# Mutating a minibinder against an Rrf2 family regulator

The target is an Rrf2 family transcriptional regulator from Pseudomonadota.

Target sequence: MILSRTSQYAVQALIYMATQPDATPVLNKDIAAKLGVPAPYLAKILQSLAKGNLLFSFRGRLGGFCLREGGEKITLMQIFLLTEGPAFTQSCLLGLKKCSDETACPLHFRWVPVKKKIIDLLHETTLDKLAKAVESGKYRLADVPGLLFEQVKA

Starting minibinder: SIEEQIEKMNEEYEKFRDKAWEKADKETDKIEKKKKKKLKKNKKKGGSKKDAKKIKKKFQKKVWKKQKKVNRELFKEHDKLQKKIAKLLA

This is the structural model for those sequences.
Amino acid sequence: MILSRTSQYAVQALIYMATQPDATPVLNKDIAAKLGVPAPYLAKILQSLAKGNLLFSFRGRLGGFCLREGGEKITLMQIFLLTEGPAFTQSCLLGLKKCSDETACPLHFRWVPVKKKIIDLLHETTLDKLAKAVESGKYRLADVPGLLFEQVKA
Amino acid sequence: SIEEQIEKMNEEYEKFRDKAWEKADKETDKIEKKKKKKLKKNKKKGGSKKDAKKIKKKFQKKVWKKQKKVNRELFKEHDKLQKKIAKLLA
Repeated sequence: MILSRTSQYAVQALIYMATQPDATPVLNKDIAAKLGVPAPYLAKILQSLAKGNLLFSFRGRLGGFCLREGGEKITLMQIFLLTEGPAFTQSCLLGLKKCSDETACPLHFRWVPVKKKIIDLLHETTLDKLAKAVESGKYRLADVPGLLFEQVKA
Repeated sequence: SIEEQIEKMNEEYEKFRDKAWEKADKETDKIEKKKKKKLKKNKKKGGSKKDAKKIKKKFQKKVWKKQKKVNRELFKEHDKLQKKIAKLLA
């Protein structure tokens, strides 16, 4: 259940875009700079998210990405199913395949209740809830110093 | 195999996606040409830099409107594809 760096950056980028004005594309380089993520790596992530129906993509010099219409209600589960794959919710903490009550690993019966709480959290958590938390100024989105300042809207 | 069918379906969707953007790019080129004409006319009339910026913003919105339409069409086709794939895997 440990999330890949791709999944971590995808969520960070999506939350950031959820804090931006509706329907206004944001350039990959600007998102990458804001989050402290390598721009070429982020570009591949954003293209994948757009192909997965989570983002609008815009071509041209002033192009970029923004959330799709209704994207503020995208859940963490929707994001991770795209970035981790459809079997994400069936993973064992030890990484064993086809773990079940009949083929249990040593952690299985302790892990299952914890996994259920994690899955419930992922289904309940939407981008707008996370964006509001970031916009409050109380919570950080990235490790890069200086990214904790408020957004100034025109 | 089922895997080969899914791969072929994904390839067909990628081709559909490419064609949709190619068409939109041609329409965007037409919008760009109209923008150039309007900026040139504004300059001849002694229009301000503020007027030119307003024209650029108006045409940028027209481009984004066209591209949003492409995104919506691709989302519909992608949704159809995912439903078909889900049936094959069921």

All structures and outcomes here are computed rather than measured, so every statement about binding is a prediction from a modeled interface.

## Step 1: Q67I and H78N

With Q67I and H78N, both in helix 2, the design scores far below the starting sequence, which remains the template. The binder's Gln67 lies against target Phe58 and Arg59 and hydrogen-bonds to the Arg59 backbone, while its His78 bonds to the backbone of target Lys51. Isoleucine's side chain cannot hydrogen-bond, which may matter, but the variant has no reliable modeled position to inspect.

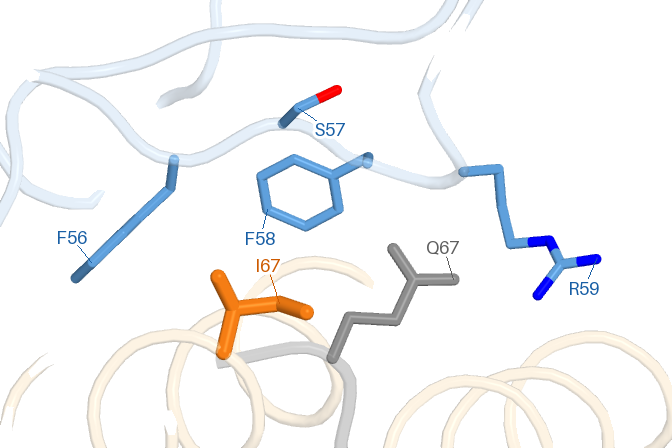
Q67I, with the old side chain in gray, the new one in orange and target Phe56, Ser57, Phe58 and Arg59 in blue. These views use one predicted model apiece and draw its polar contacts as dashes; the description keeps to bonds found in a majority of the models.

## Step 2: D25K and F75A

D25K in helix 1 and F75A in helix 2 leave predicted binding about the same, and the template stands. Lys25 gives up aspartate's salt bridge to target Arg59. Ala75 only grazes target Asn53, where phenylalanine covered Asn53, Phe56 and Arg68. A new hydrogen bond from binder Asp79 to target Asn53 may compensate, or the lost contacts may be worth little.

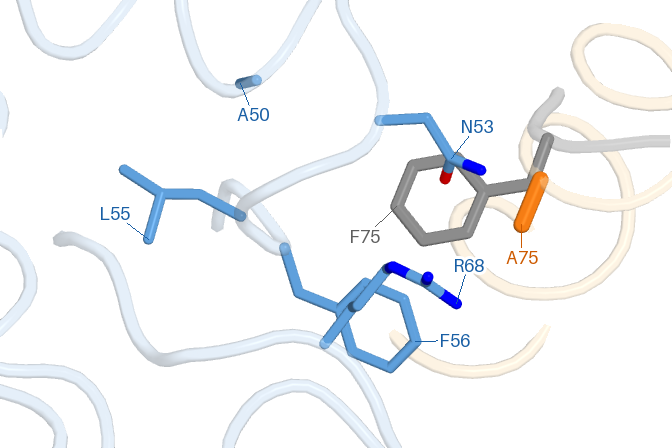
F75A beside target Asn53, Phe56 and Arg68.

## Step 3: R17S and Q60S

Next come R17S in helix 1 and Q60S in helix 2, which score about level with the template and are not kept. The short serines lose Arg17's contact with target Lys51 and most of Gln60's contact with target Leu62. Neither original side chain appears to contribute much.

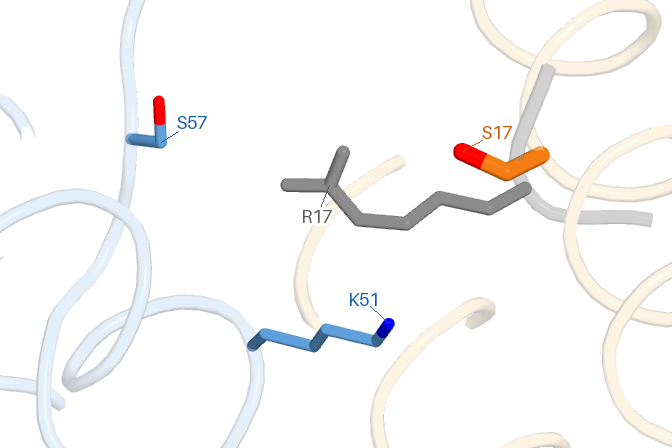
R17S near target Lys51 and Ser57.

## Step 4: Q67V and N71V

Q67V and N71V, a turn apart on helix 2, make a far poorer predicted binder. In the template, which stays, Asn71 rests on target Phe56 and hydrogen-bonds to the backbone of Ser57 in the same strand, while binder Gln67 bonds to the adjoining loop. The variant cannot be placed with confidence, plausibly because valine offers no polar group to this exposed backbone.

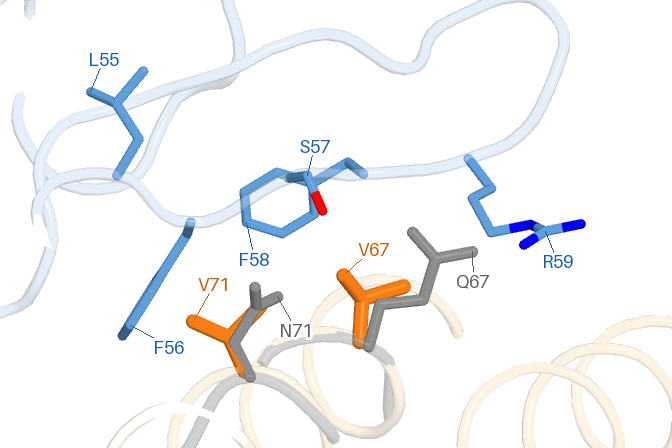
Q67V and N71V, overlaid on the template's pose, with target Leu55 through Arg59.

## Step 5: R17Y and K68L

The design carrying R17Y in helix 1 and K68L in helix 2 is predicted to bind more tightly and becomes the template. Tyr17 takes over arginine's contact with target Lys51. Leu68 keeps lysine's contacts with target Phe56 and Phe58 but no longer reaches Ala23. Elsewhere, binder Trp64 leaves target Pro25, and binder Phe75 leaves target Phe56.

The gain may come from better-matched chemistry: tyrosine removes a positive charge beside a lysine, and leucine gives the aromatic rings a nonpolar neighbor. Either mutation could be responsible.

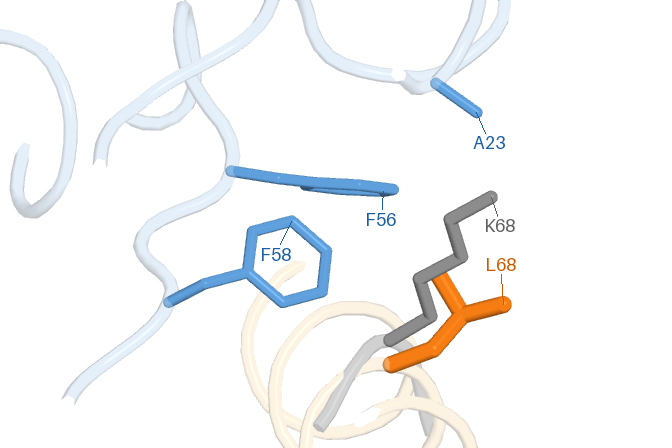
K68L with target Ala23, Phe56 and Phe58.

## Step 6: N71T and R72H

Mutating neighbors in helix 2, N71T and R72H, gives a design far inferior by the score, and it is dropped. No dependable binding pose emerges. Threonine may be too short to reproduce Asn71's bond to the target's Ser57 backbone, and mostly neutral histidine is an unlikely substitute in Arg72's salt bridge with target Glu69.

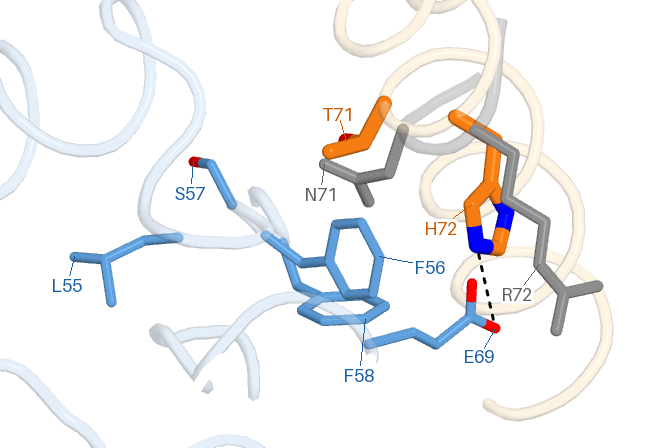
N71T and R72H near target Phe56, Ser57 and Glu69.

## Step 7: Y17I and D18Q

Y17I and D18Q, both in helix 1, score below the template and are set aside. Ile17 only brushes target Lys51, which tyrosine leaned against, and Gln18 loses aspartate's faint contact with it. Removing both a broad ring and a nearby negative charge probably suits this lysine less well, although binder Trp64 does regain target Pro25.

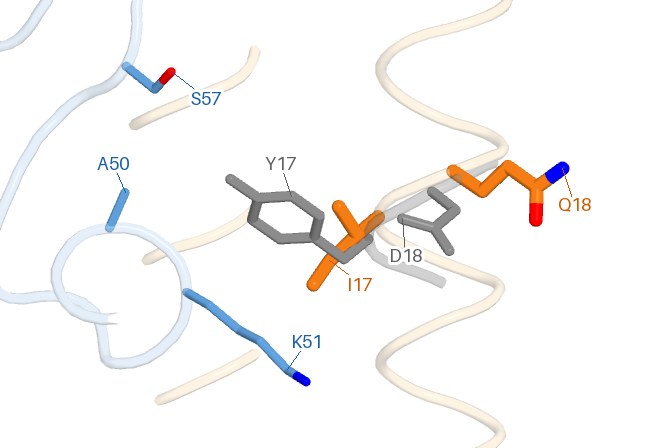
Y17I and D18Q beside target Ala50, Lys51 and Ser57.

## Step 8: R72S and H78Y

With R72S and H78Y in helix 2, the design is predicted to bind more weakly, so the template holds. Ser72 loses the salt bridge to target Glu69. Tyr78 adds target Lys51 to histidine's contacts with Gly52 and Asn53, and binder Trp64 and Phe75 recover target Pro25 and Phe56, respectively. One reading is that the extra packing cannot repay the lost charge pair.

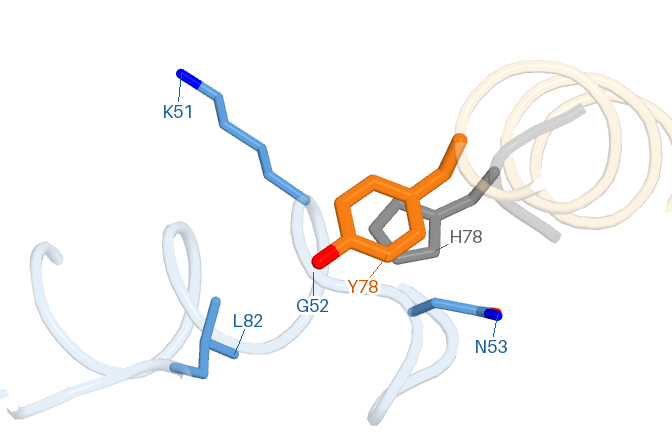
H78Y with target Lys51, Gly52 and Asn53.

## Step 9: D25E and Q67W

Pairing D25E in helix 1 with Q67W in helix 2 yields a poorer predicted binder, and neither is kept. Glu25 preserves the salt bridge to target Arg59. Trp67, like glutamine, touches target Phe58 and Arg59 and bonds to the Arg59 backbone, while binder Trp64 regains target Pro25. The contacts do not explain the drop, though the larger side chains may fit less comfortably.

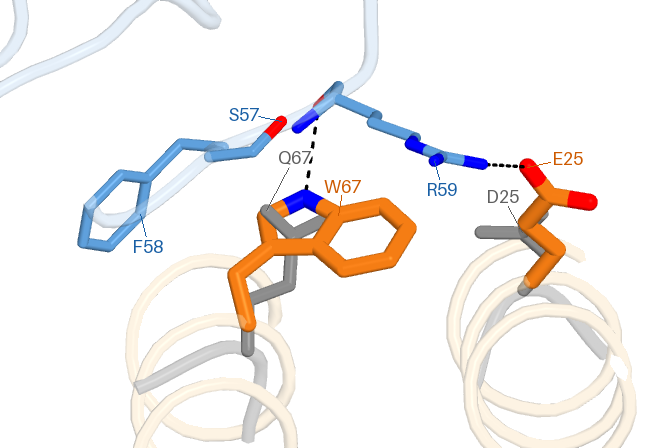
Q67W and D25E around target Ser57, Phe58 and Arg59.

## Step 10: Q67M and H78T

The helix 2 mutations Q67M and H78T score far below the template and are discarded. Met67 still lies along target Phe58 and Arg59 but lacks the backbone hydrogen bond. Thr78 keeps target Asn53 and loses Gly52. Added packing by binder Trp64 and Arg72 does not rescue the design. The result fits a need for hydrogen bonding at position 67, but as in step 1, His78 changes too.

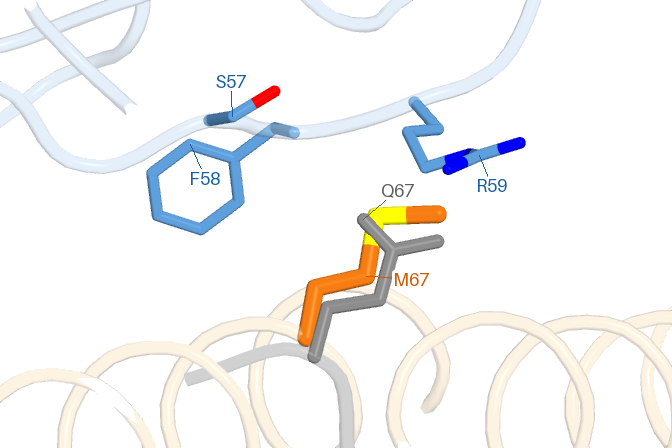
Q67M beside target Ser57, Phe58 and Arg59.

## Step 11: N71E and R72A

N71E and R72A in helix 2 are predicted to weaken binding greatly, leaving the template in place. The variant finds no convincing position on the target. Glutamate is longer than Asn71 and cannot donate a hydrogen bond, so it may mismatch the target's Ser57 backbone, while Ala72 has no charge to offer target Glu69.

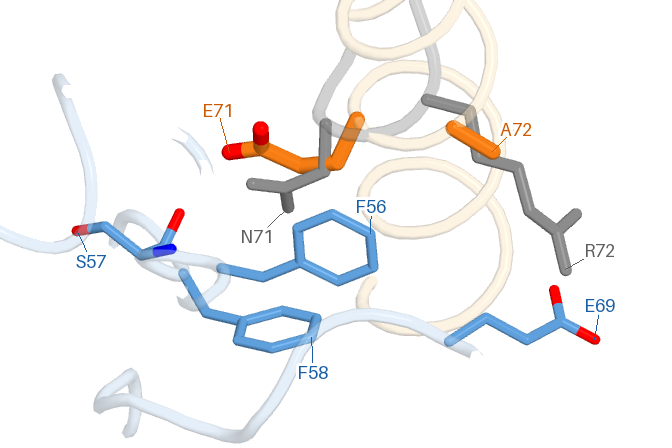
N71E and R72A near target Phe56, Ser57 and Glu69.

## Step 12: W64Y and Q67D

W64Y and Q67D in helix 2 are together superior by the score, and both enter the template. Where Trp64 only skimmed target Phe58, Tyr64 sits against Pro25 and Phe58 and hydrogen-bonds to the target's Ala23 backbone. Asp67 retains glutamine's contacts, including the bond to the backbone of target Arg59. On helix 1, Tyr17 gains target Ala50, while binder Glu14 loses its salt bridge to target Lys51.

Tyrosine's hydroxyl may anchor its ring, and aspartate's charge may suit the nearby arginine, but their shares cannot be separated.

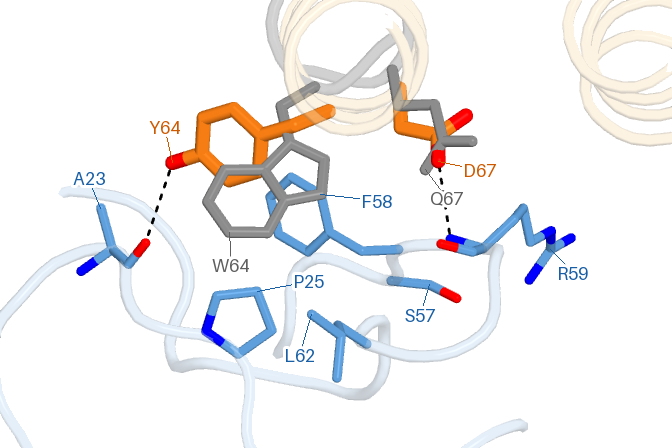
Q67D and W64Y with target Ala23, Pro25, Phe58 and Arg59.

## Step 13: K35E and F75Q

Combining K35E in helix 1 with F75Q in helix 2 produces a better predicted binder, the new template. Phe75 touched target Asn53 and Arg68; Gln75 meets target Phe56 and Arg68 and hydrogen-bonds to the Glu69 backbone. Binder Asp79 also gains a salt bridge to target Arg68.

Position 35 makes no lasting target contact before or after. Glutamine's polar fit to this loop is therefore the likelier explanation, though an indirect effect of K35E remains possible.

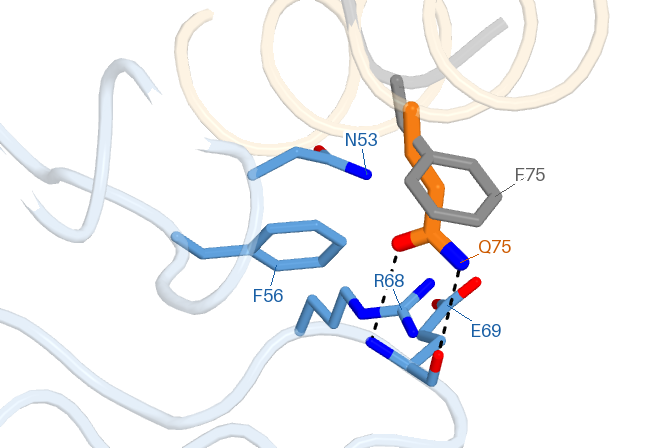
F75Q among target Asn53, Phe56, Arg68 and Glu69.

## Step 14: K56L and Q60N

After K56L and Q60N in helix 2, the score is essentially unchanged, and the template stays. Binder Leu56, like the lysine before it, hardly reaches target Arg61. Asn60 keeps the contact with target Leu62 and adds a hydrogen bond to Arg61. That bond brings no evident benefit, perhaps because water serves this loop residue equally well.

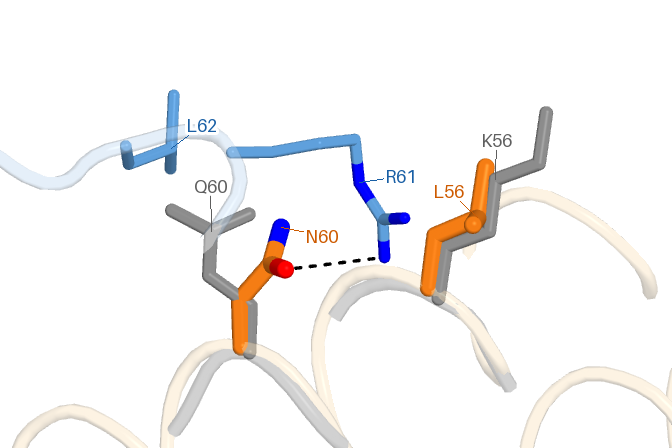
Q60N and K56L next to target Arg61 and Leu62.

## Step 15: Y17F and N71Q

Y17F in helix 1 and N71Q in helix 2 are inferior by the score and are not carried forward. Phe17 keeps tyrosine's contacts with target Ala50 and Lys51. Gln71 still touches target Phe56 but loses the Ser57 backbone bond. This suggests that one extra methylene misplaces the amide, although the missing hydroxyl at position 17 could also count.

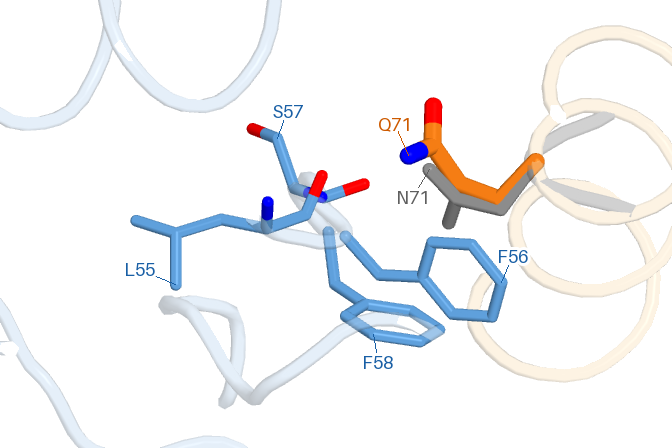
N71Q along target Leu55 through Phe58.

## Step 16: N71F and Q75Y

With N71F and Q75Y in helix 2, the design is predicted to bind far more weakly, and the template is retained. Phe71 spreads over target Asn53, Leu55, Phe56 and Arg68 but cannot bond to the Ser57 backbone. Tyr75 touches only target Asn53, giving up the Glu69 backbone bond. Helix 1 contacts also shift, with Glu14 replacing Asp18 in the salt bridge to target Lys51. Aromatic bulk seems a poor exchange for these backbone bonds.

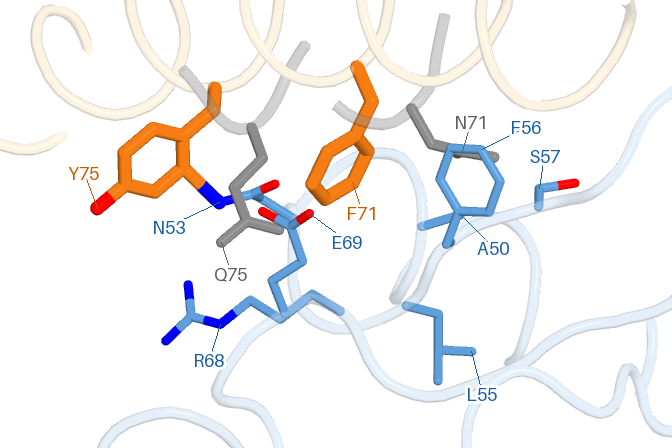
N71F and Q75Y with target Asn53, Leu55, Phe56, Ser57, Arg68 and Glu69.

## Step 17: R72H and H78P

R72H and H78P in helix 2 score far below the template and are dropped. His72 trades the salt bridge with target Glu69 for a hydrogen bond and adds contact with Phe56. Pro78 touches target Asn53, as histidine did. These modest changes hardly explain so large a fall. Proline, lacking a backbone NH, may disturb the helix and compound the lost charge pair.

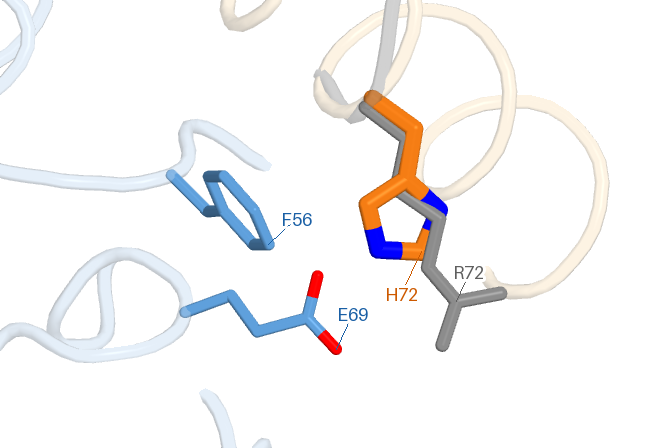
R72H beside target Phe56 and Glu69.

## Step 18: D25E and N71K

D25E in helix 1 and N71K in helix 2 give a much poorer predicted binder, so the template is unchanged. The modeled complex is too uncertain to yield contacts. Because Glu25 kept the salt bridge to target Arg59 in step 9, suspicion falls on Lys71, whose long, charged side chain is unlikely to mimic asparagine at the target's Ser57 backbone.

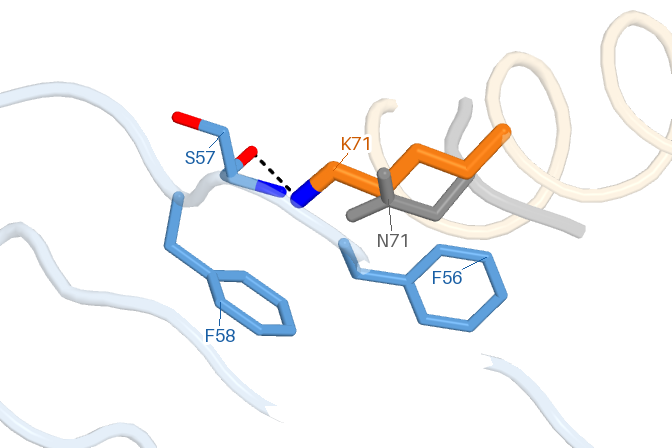
N71K near target Phe56, Ser57 and Phe58.

## The final design: R17Y, K35E, W64Y, Q67D, K68L and F75Q

The best design is the template from step 13, which is predicted to bind far more tightly than the start and has a confidently modeled interface.

Final sequence: SIEEQIEKMNEEYEKFYDKAWEKADKETDKIEKKEKKKLKKNKKKGGSKKDAKKIKKKFQKKVYKKDLKVNRELQKEHDKLQKKIAKLLA

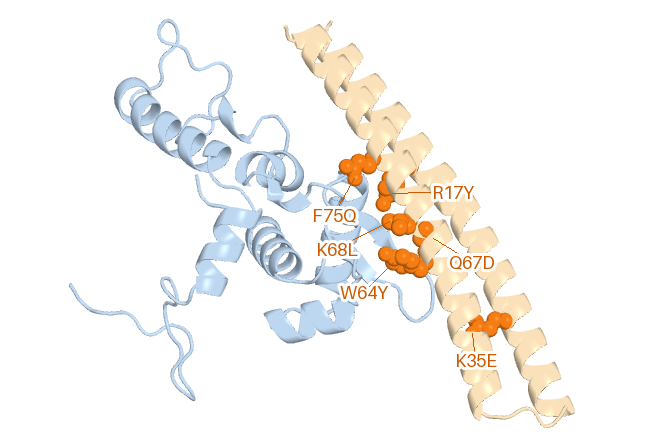
The whole final complex, with the target in pale blue, the binder in pale orange and side chains that differ from the start as orange spheres.

## What this target wants from a binder

The predictions favor a helix 2 that hydrogen-bonds to the target's backbone: binder Tyr64 to target Ala23, Asp67 to Arg59, Asn71 to Ser57 and Gln75 to Glu69. Asn71 looks the least replaceable, since every design that changes it scores lower, although each carries a second mutation. Position 67 does best with a compact polar side chain.

Around these bonds, the favored designs put nonpolar Leu68 against target Phe56 and Phe58, and aromatic Tyr17 against target Ala50 and Lys51. Binder Trp21, never mutated, rests on target Ser57 and Arg59. Charges are complementary, with binder Arg72 facing target Glu69, and binder Asp18, Asp25 and Asp79 facing target Lys51, Arg59 and Arg68, respectively. Binder positions 25, 56 and 60 appear more forgiving.

The predictions argue against hydrophobic or bulky residues at binder positions 67 and 71, losing the positive charge at 72, and proline within helix 2. Designs replacing His78 also score lower, though always alongside another suspect mutation. Across these steps, extra packing does not make up for losing a backbone hydrogen bond at position 67 or 71.